# Mutating a minibinder against parvalbumin

A glutamine on a helix of parvalbumin, a small calcium-binding protein, lay at the heart of this site. Two helices of the starting minibinder met around it, offering both packing and hydrogen bonds.

Target sequence: MSITDVLSADDIAAALQECQDPDTFEPQKFFQTSGLSKMSASQVKDVFRFIDNDQSGYLDEDELKFFLQKFQSDARELTESETKSLMAAADNDGDGKIGADEFQEMVHS

Starting binder: SPNLSDRQIRYTGMILMIVARNVGKAKSKARARQIVETSLNRAESALRHTPPGSPRGRRLRAIIRLARRLLRLLQ

Predicted structure:
Amino acid sequence: MSITDVLSADDIAAALQECQDPDTFEPQKFFQTSGLSKMSASQVKDVFRFIDNDQSGYLDEDELKFFLQKFQSDARELTESETKSLMAAADNDGDGKIGADEFQEMVHS
Amino acid sequence: SPNLSDRQIRYTGMILMIVARNVGKAKSKARARQIVETSLNRAESALRHTPPGSPRGRRLRAIIRLARRLLRLLQ
């Protein structure tokens, strides 16, 4: 699956443009602009499986700093502050790992 | 800030290349135009604060040329 099979390339570009500067990434705004928030729960979980590059079933903090790069390989890394905020927004049980259900709940929150 | 770092210039180019690669597939020309206009305005502002003839200035002019071409295609 290519990410542009499910998300519009222009929506991805707009979402990346909105957070092009360090410390301007806001998860909910990214999900809205990219179109991810309008997808079904099943489609969002398909996106999760795509961005879970090692197929571990979860994303940890070390992987989250590359979150934008999952949508465009030459996008910037998240800053430490942005990475921690994204983990905090999704990690409901505090185990430092984001599973498919937690990702879907964050996208649709 | 009116200036762009070299990394920000590359990022702006990345954004424009996404739009360029998908210009024939755009579902909404208005969305694509907005992305390009934002990039163009930022690049033009940065160019005004960049030494003439510098490598950064040349990259900004290339970005501006691409953005203007895209706007013509997105009319």

Near that glutamine, Gln17, the target presented nonpolar Ala9, Ala13, Ala14 and Leu16, bordered by acidic Asp10, Asp11 and Asp21. All structures and outcomes here were computed from models of the interface, not measured. Each round mutated the reference, the best design so far. Residues belong to the binder unless marked as the target's.

## Round 1: Ile35 to Met, Arg42 to Lys

With these mutations, binding was predicted to weaken sharply. Ile35 had rested against target Asp10 and Ala14, while Arg42 formed a salt bridge with target Asp21. Lysine kept the charge but offered less reach. The variant could not be placed reliably, leaving the cause uncertain.

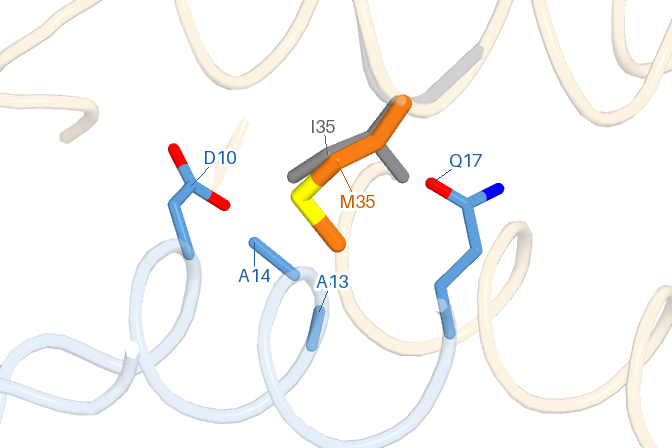
Ile35 to Met overlaid near target Asp10, Ala14 and Gln17, with the old side chain gray, the new orange and target residues blue. Here and below, any dashes link polar atoms that lie close in one sampled model; the text follows the consensus of the predictions, so the two can differ.

## Round 2: Arg31 to His, Ile35 to Lys

Carrying this pair, the modelled complex appeared far less stable than the reference. No dependable pose emerged. Histidine, short and mostly neutral, probably could not replace Arg31's salt bridge to target Asp11, and lysine brought charge beside nonpolar target Ala14.

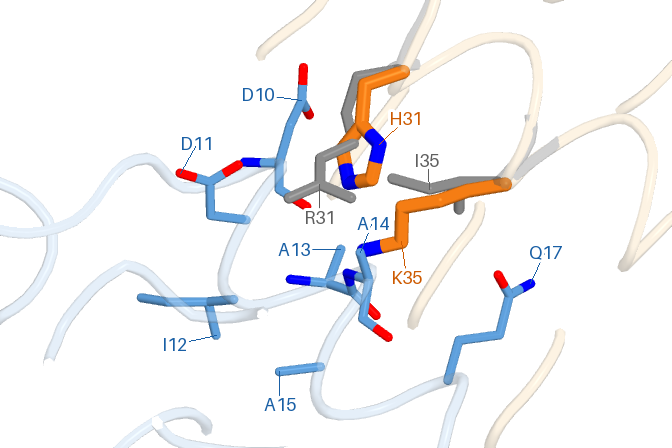
Arg31 to His and Ile35 to Lys, overlaid near target Asp11 and Ala14.

## Round 3: Thr12 to Gln, Arg21 to Ser

The computed verdict was a severely impaired binder, with no settled position. Thr12 had only grazed target Gln20, and Arg21 target Gln72, so the contacts did not explain so large a loss.

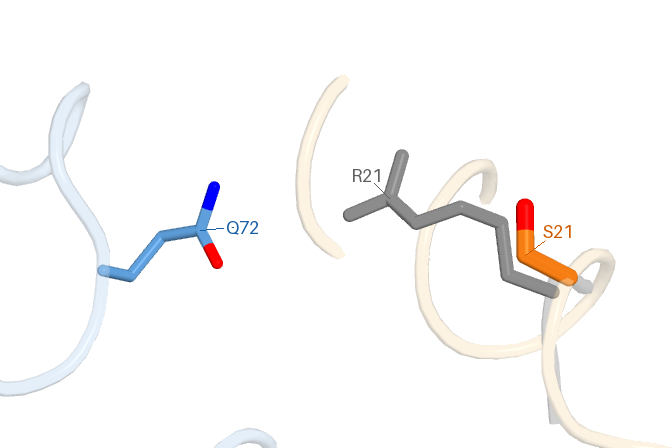
Arg21 to Ser, overlaid near target Gln72.

## Round 4: Ile18 to Glu, Arg31 to His

Against parvalbumin, these mutations were predicted to be highly unfavorable. Ile18 had covered target Ala9, Ala13 and Gln72, where a carboxylate would be costly to bury. Arg31's salt bridge was presumably lost too, though the pose was unresolved.

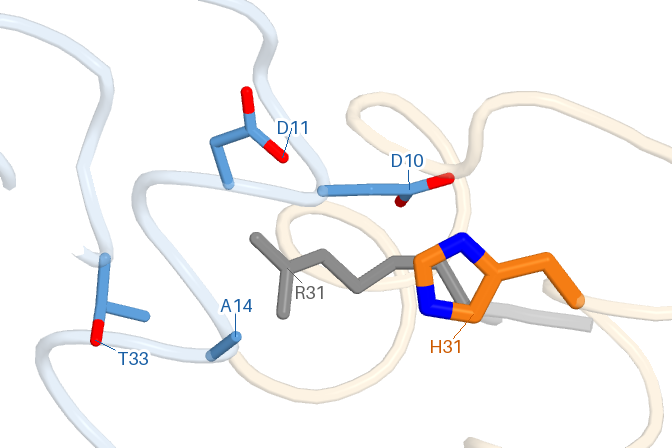
Arg31 to His, overlaid near target Asp11 and Thr33.

## Round 5: Ala32 to Tyr, Ile35 to Val

The modelled effect on binding was strongly unfavorable. Both positions left target Asp10 for target Phe50 in a different pose, with Tyr32 hydrogen-bonding to that residue's backbone. The bulky ring may not have fitted the original arrangement.

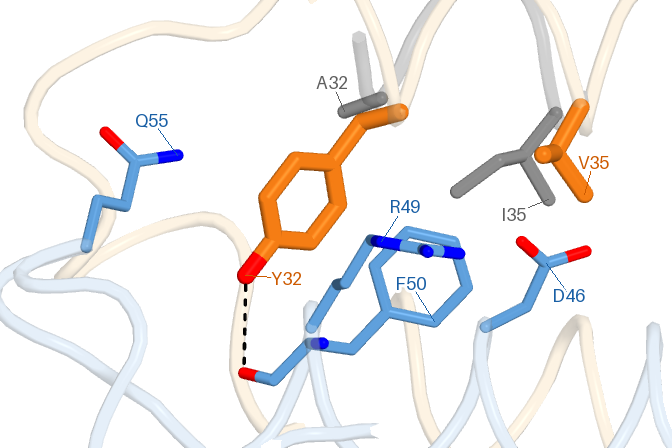
Ala32 to Tyr and Ile35 to Val near target Phe50, with the old binder overlaid.

## Round 6: Ile18 to Leu, Val19 to Ile

The expected effect on affinity was very detrimental. Ile18 had lain against the target's alanines, while Val19 skimmed target Asp10. Both stayed hydrophobic, yet the model found no convincing placement, suggesting that shape mattered too.

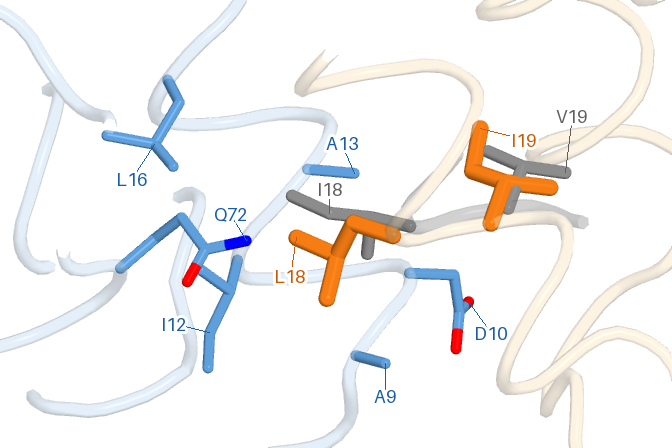
Ile18 to Leu and Val19 to Ile near target Ala9, Asp10 and Ala13.

## Round 7: Ile15 to Val, Arg42 to Tyr

Once these were applied, predicted binding fell steeply, and the pose became uncertain. Valine offered less surface to fill Ile15's place against target Ala13, Leu16 and Gln17, and tyrosine lacked the charge to pair with target Asp21. Either could have been responsible.

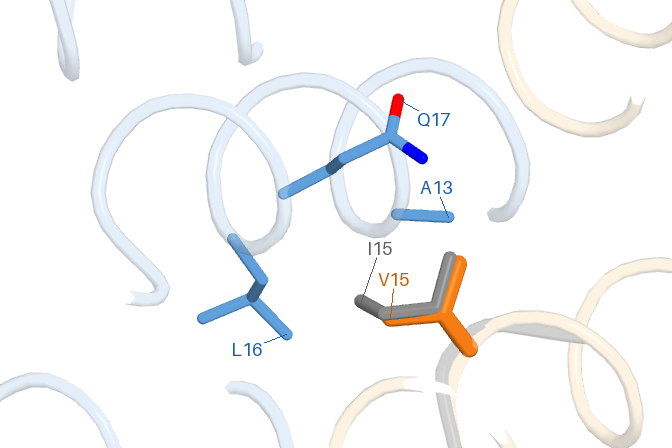
Ile15 to Val, overlaid near target Ala13, Leu16 and Gln17.

## Round 8: Ile18 to Leu, Arg21 to Leu

With both leucines, the computed complex looked much less stable than the reference and lacked a trustworthy pose. Arg21 had scarcely reached target Gln72. This second setback with Leu18 suggested, without proving, that isoleucine's branching suited target Ala9 and Ala13.

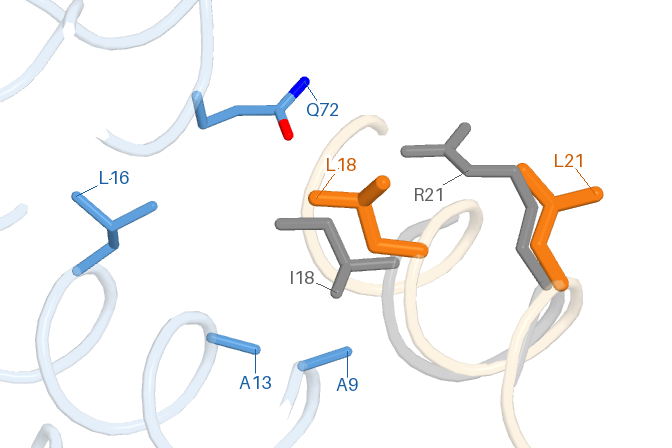
Ile18 to Leu and Arg21 to Leu, overlaid near target Ala13 and Gln72.

## Round 9: Tyr11 to Arg, Ser39 to Glu

The prediction was a greatly impaired binder that could not be firmly positioned. Tyr11 had hydrogen-bonded to the backbone of target Leu16 and leaned on target Arg76, which might repel another arginine. Glutamate may also have disrupted Ser39's hydrogen bond to target Gln17.

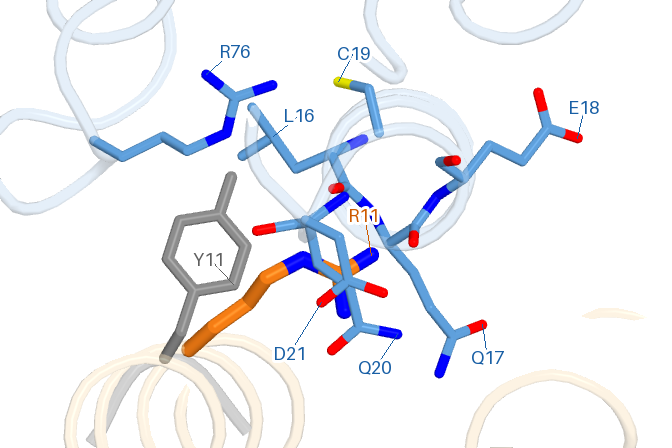
Tyr11 to Arg, overlaid near target Leu16, Gln20 and Arg76.

## Round 10: Gln8 to Arg, Ile15 to Arg

This pair was modelled as very unfavorable, with no clear binding mode. Gln8 had hydrogen-bonded to target Asp21, which arginine could in principle also do. A long, charged residue in Ile15's largely nonpolar seat seemed the likelier problem.

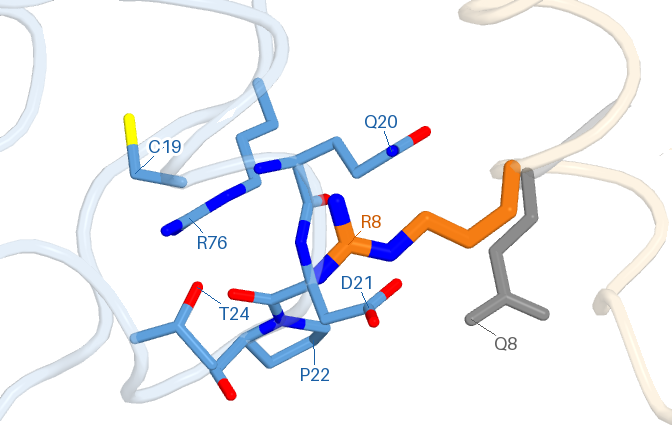
Gln8 to Arg, overlaid near target Gln20 and Asp21.

## Round 11: Ile35 to Val, His49 to Phe

The predicted effect on binding was favorable, and both mutations entered the reference. Val35 traded target Asp10 for Ala13, a plausible match for a small nonpolar group, while keeping target Ala14 and the backbone hydrogen bond to target Gln17. However, Tyr11 lost its packing against target Leu16, and Ile15 against target Ala13. Position 49 made no lasting contact before or after, so the contacts did not clearly explain the gain.

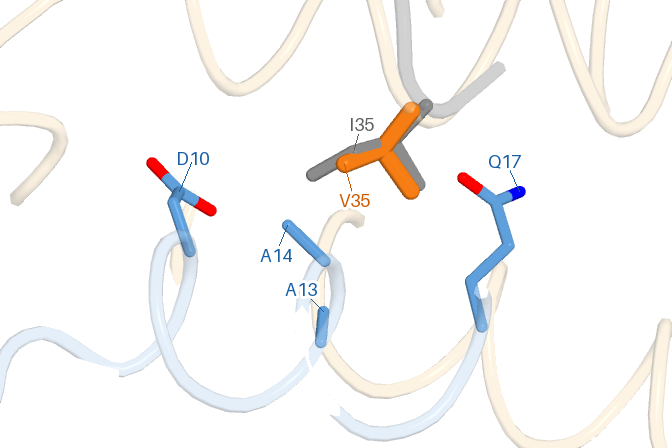
Ile35 to Val near target Asp10, Ala13, Ala14 and Gln17.

## Round 12: Ile18 to Met, Arg31 to Gln

Affinity was expected to suffer badly. Met18 additionally reached target Ile12 and Leu16, but Gln31 reduced the salt bridge with target Asp11 to a hydrogen bond and lost target Asp10 and Thr33. Extra packing apparently could not compensate, or methionine itself fitted poorly.

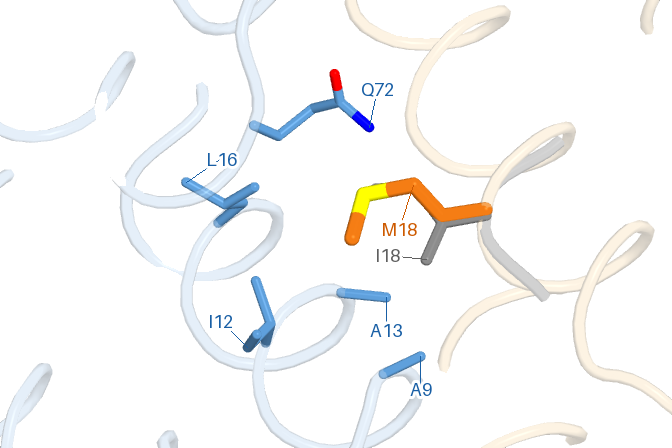
Ile18 to Met near target Ile12, Ala13 and Leu16.

## Round 13: Tyr11 to Phe, Val23 to Ile

With these mutations, binding was predicted to weaken. Lacking the hydroxyl, Phe11 left target Arg76 and met target Leu16 and Gln17, both of which Ile15 gave up for target Ala13. Met14 lost target Ala75, whose backbone gained a hydrogen bond from Arg7. Since position 23 stayed off the target, this reshuffling around the ring seemed the likelier cause.

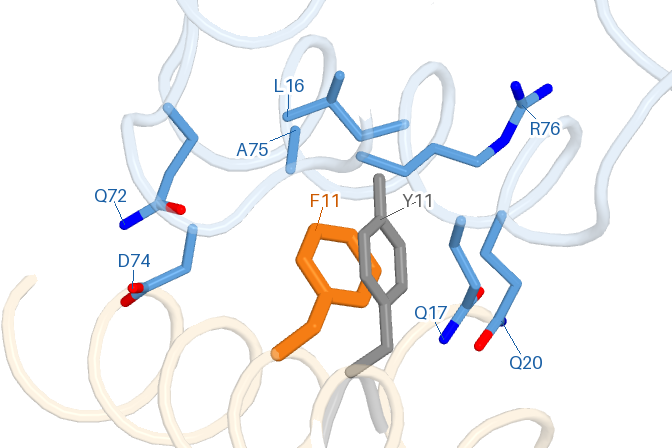
Tyr11 to Phe near target Leu16, Gln17, Ala75 and Arg76.

## Round 14: Tyr11 to Glu, Met14 to Gln

The modelled complex appeared far less stable than the reference, and its geometry was unreliable. Together, Tyr11 and Met14 had covered the target loop at Gln72, Asp74, Ala75 and Arg76. Polar replacements probably sacrificed that packing.

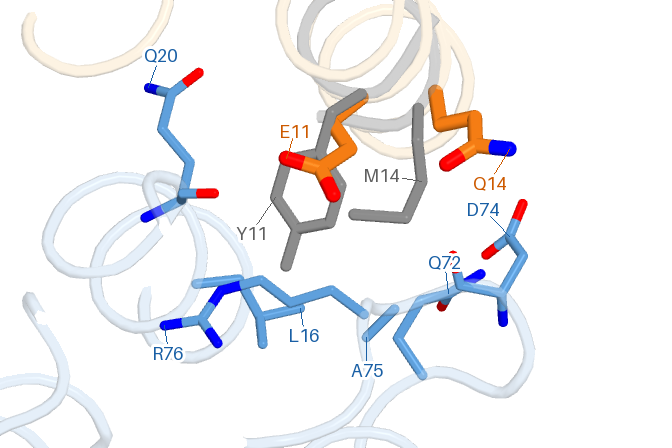
Tyr11 to Glu and Met14 to Gln, overlaid near target Asp74, Ala75 and Arg76.

## Round 15: Val23 to Ile, Ala26 to Leu

The computed verdict was an improved binder, which became the reference. In the binder's loop, Ala26 had hardly reached target Asp10, whereas the longer leucine packed against it. Ile23 again made no steady contact, so Leu26 was the more plausible contributor, though it was not tested alone.

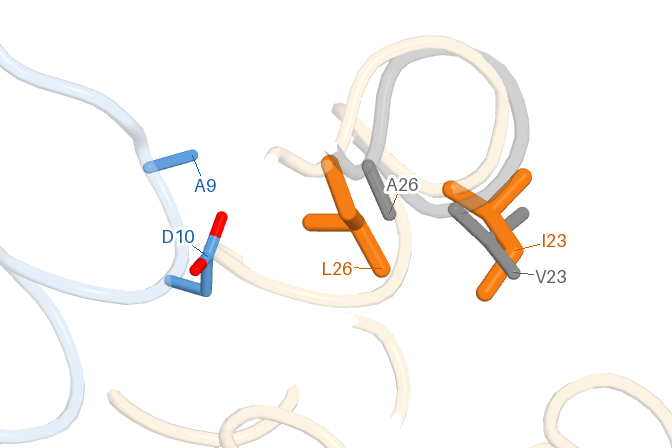
Val23 to Ile and Ala26 to Leu near target Ala9 and Asp10.

## Round 16: Tyr11 to Gly, Leu26 to Trp

Against parvalbumin, this pair was predicted to be highly unfavorable. The binder relocated, with Trp26 against target Phe50, Asn53 and Gln55, and Gly11 brushing target Met39 and Gln43. Losing the tyrosine ring may have removed an anchor, or tryptophan may have crowded target Asp10.

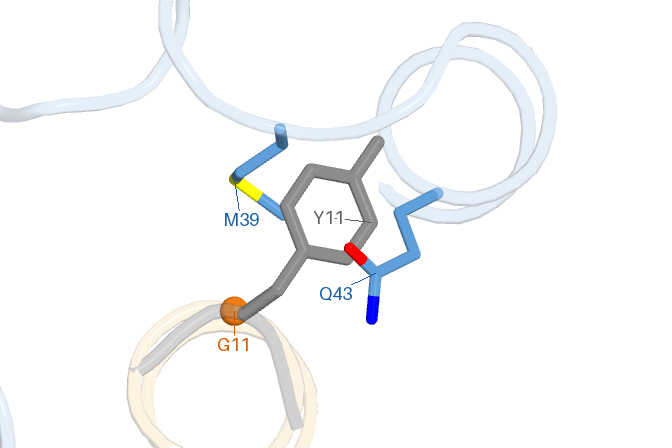
Tyr11 to Gly near target Met39 and Gln43, with the old binder overlaid.

## Round 17: Arg7 to Ser, Val35 to Ile

The modelled effect on binding was about nil, and the reference stayed. Ser7 gave up only a glancing contact with target Pro22. Ile35 regained target Asp10, while Arg31 stopped packing against target Asp10 and Ala14, and Tyr11 and Met14 picked up target Leu16. Position 35 seemed to accept either branched residue, a caution against crediting valine alone for round 11.

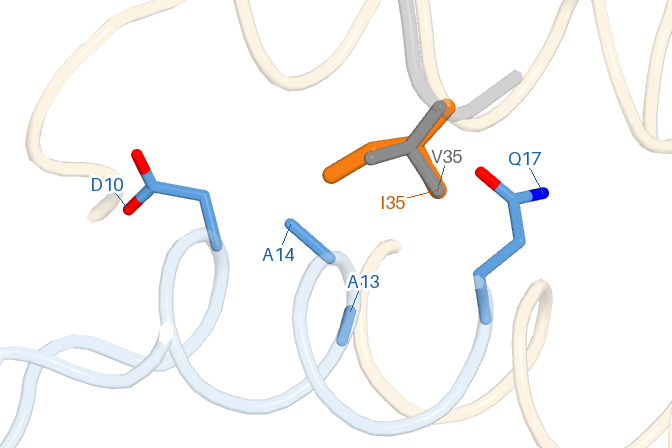
Val35 to Ile near target Asp10, Ala13, Ala14 and Gln17.

## Round 18: Gln8 to Tyr, Ala32 to Phe

The expected effect on affinity was severely detrimental, and no credible pose remained. Tyrosine may have broken Gln8's hydrogen bond to target Asp21. As in round 5, a ring at position 32 may have been too large beside target Asp10.

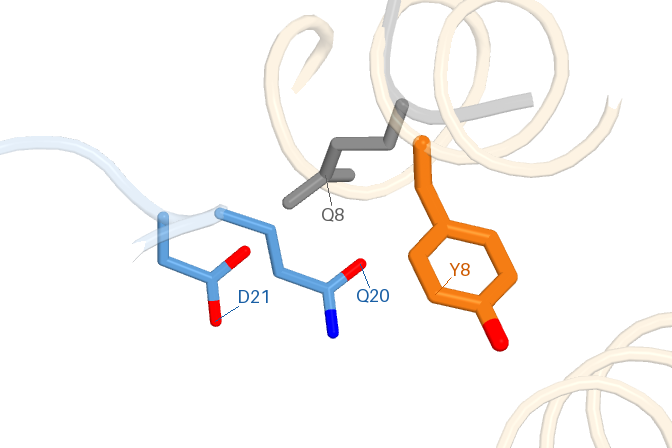
Gln8 to Tyr, overlaid near target Gln20 and Asp21.

## The final design

The best design came from round 15 and carried Val23 to Ile, Ala26 to Leu, Ile35 to Val and His49 to Phe. It was predicted to bind far better than the start, through a confidently modelled interface.

Final binder: SPNLSDRQIRYTGMILMIVARNIGKLKSKARARQVVETSLNRAESALRFTPPGSPRGRRLRAIIRLARRLLRLLQ

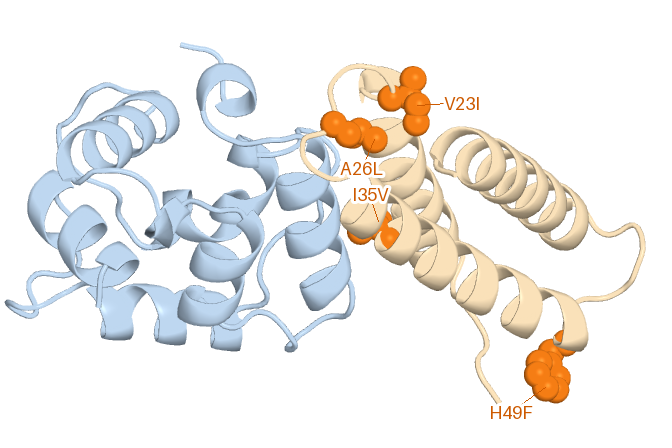
The final complex, with parvalbumin pale blue, the binder pale orange and the mutated side chains as orange spheres.

## What parvalbumin wanted from a binder

On the binder's first helix, the predictions favored tyrosine at 11 and methionine at 14 against the target loop around Ala75, with isoleucines at 15 and 18 over target Leu16 and the nearby alanines. On the second, they favored valine or isoleucine at 35, with Thr38 and Ser39 meeting target Gln17.

The favored designs answered the acidic border with Arg31 at target Asp11, and Arg42 and Gln8 at target Asp21. In the final loop, Leu26 and the backbones of Lys27 and Ser28 engaged target Asp10. Lys27 also paired with target Asp11, despite lying near the like charge of target Lys38.

Because mutations came in pairs, individual preferences remained inferences. The predictions disfavored variants that replaced Arg31 or Arg42, put charge at 11, 15, 18 or 35, or added a ring at 32. Even conservative changes at 11, 15 and 18 accompanied losses, so the models favored preserving that core and adding packing at its edge.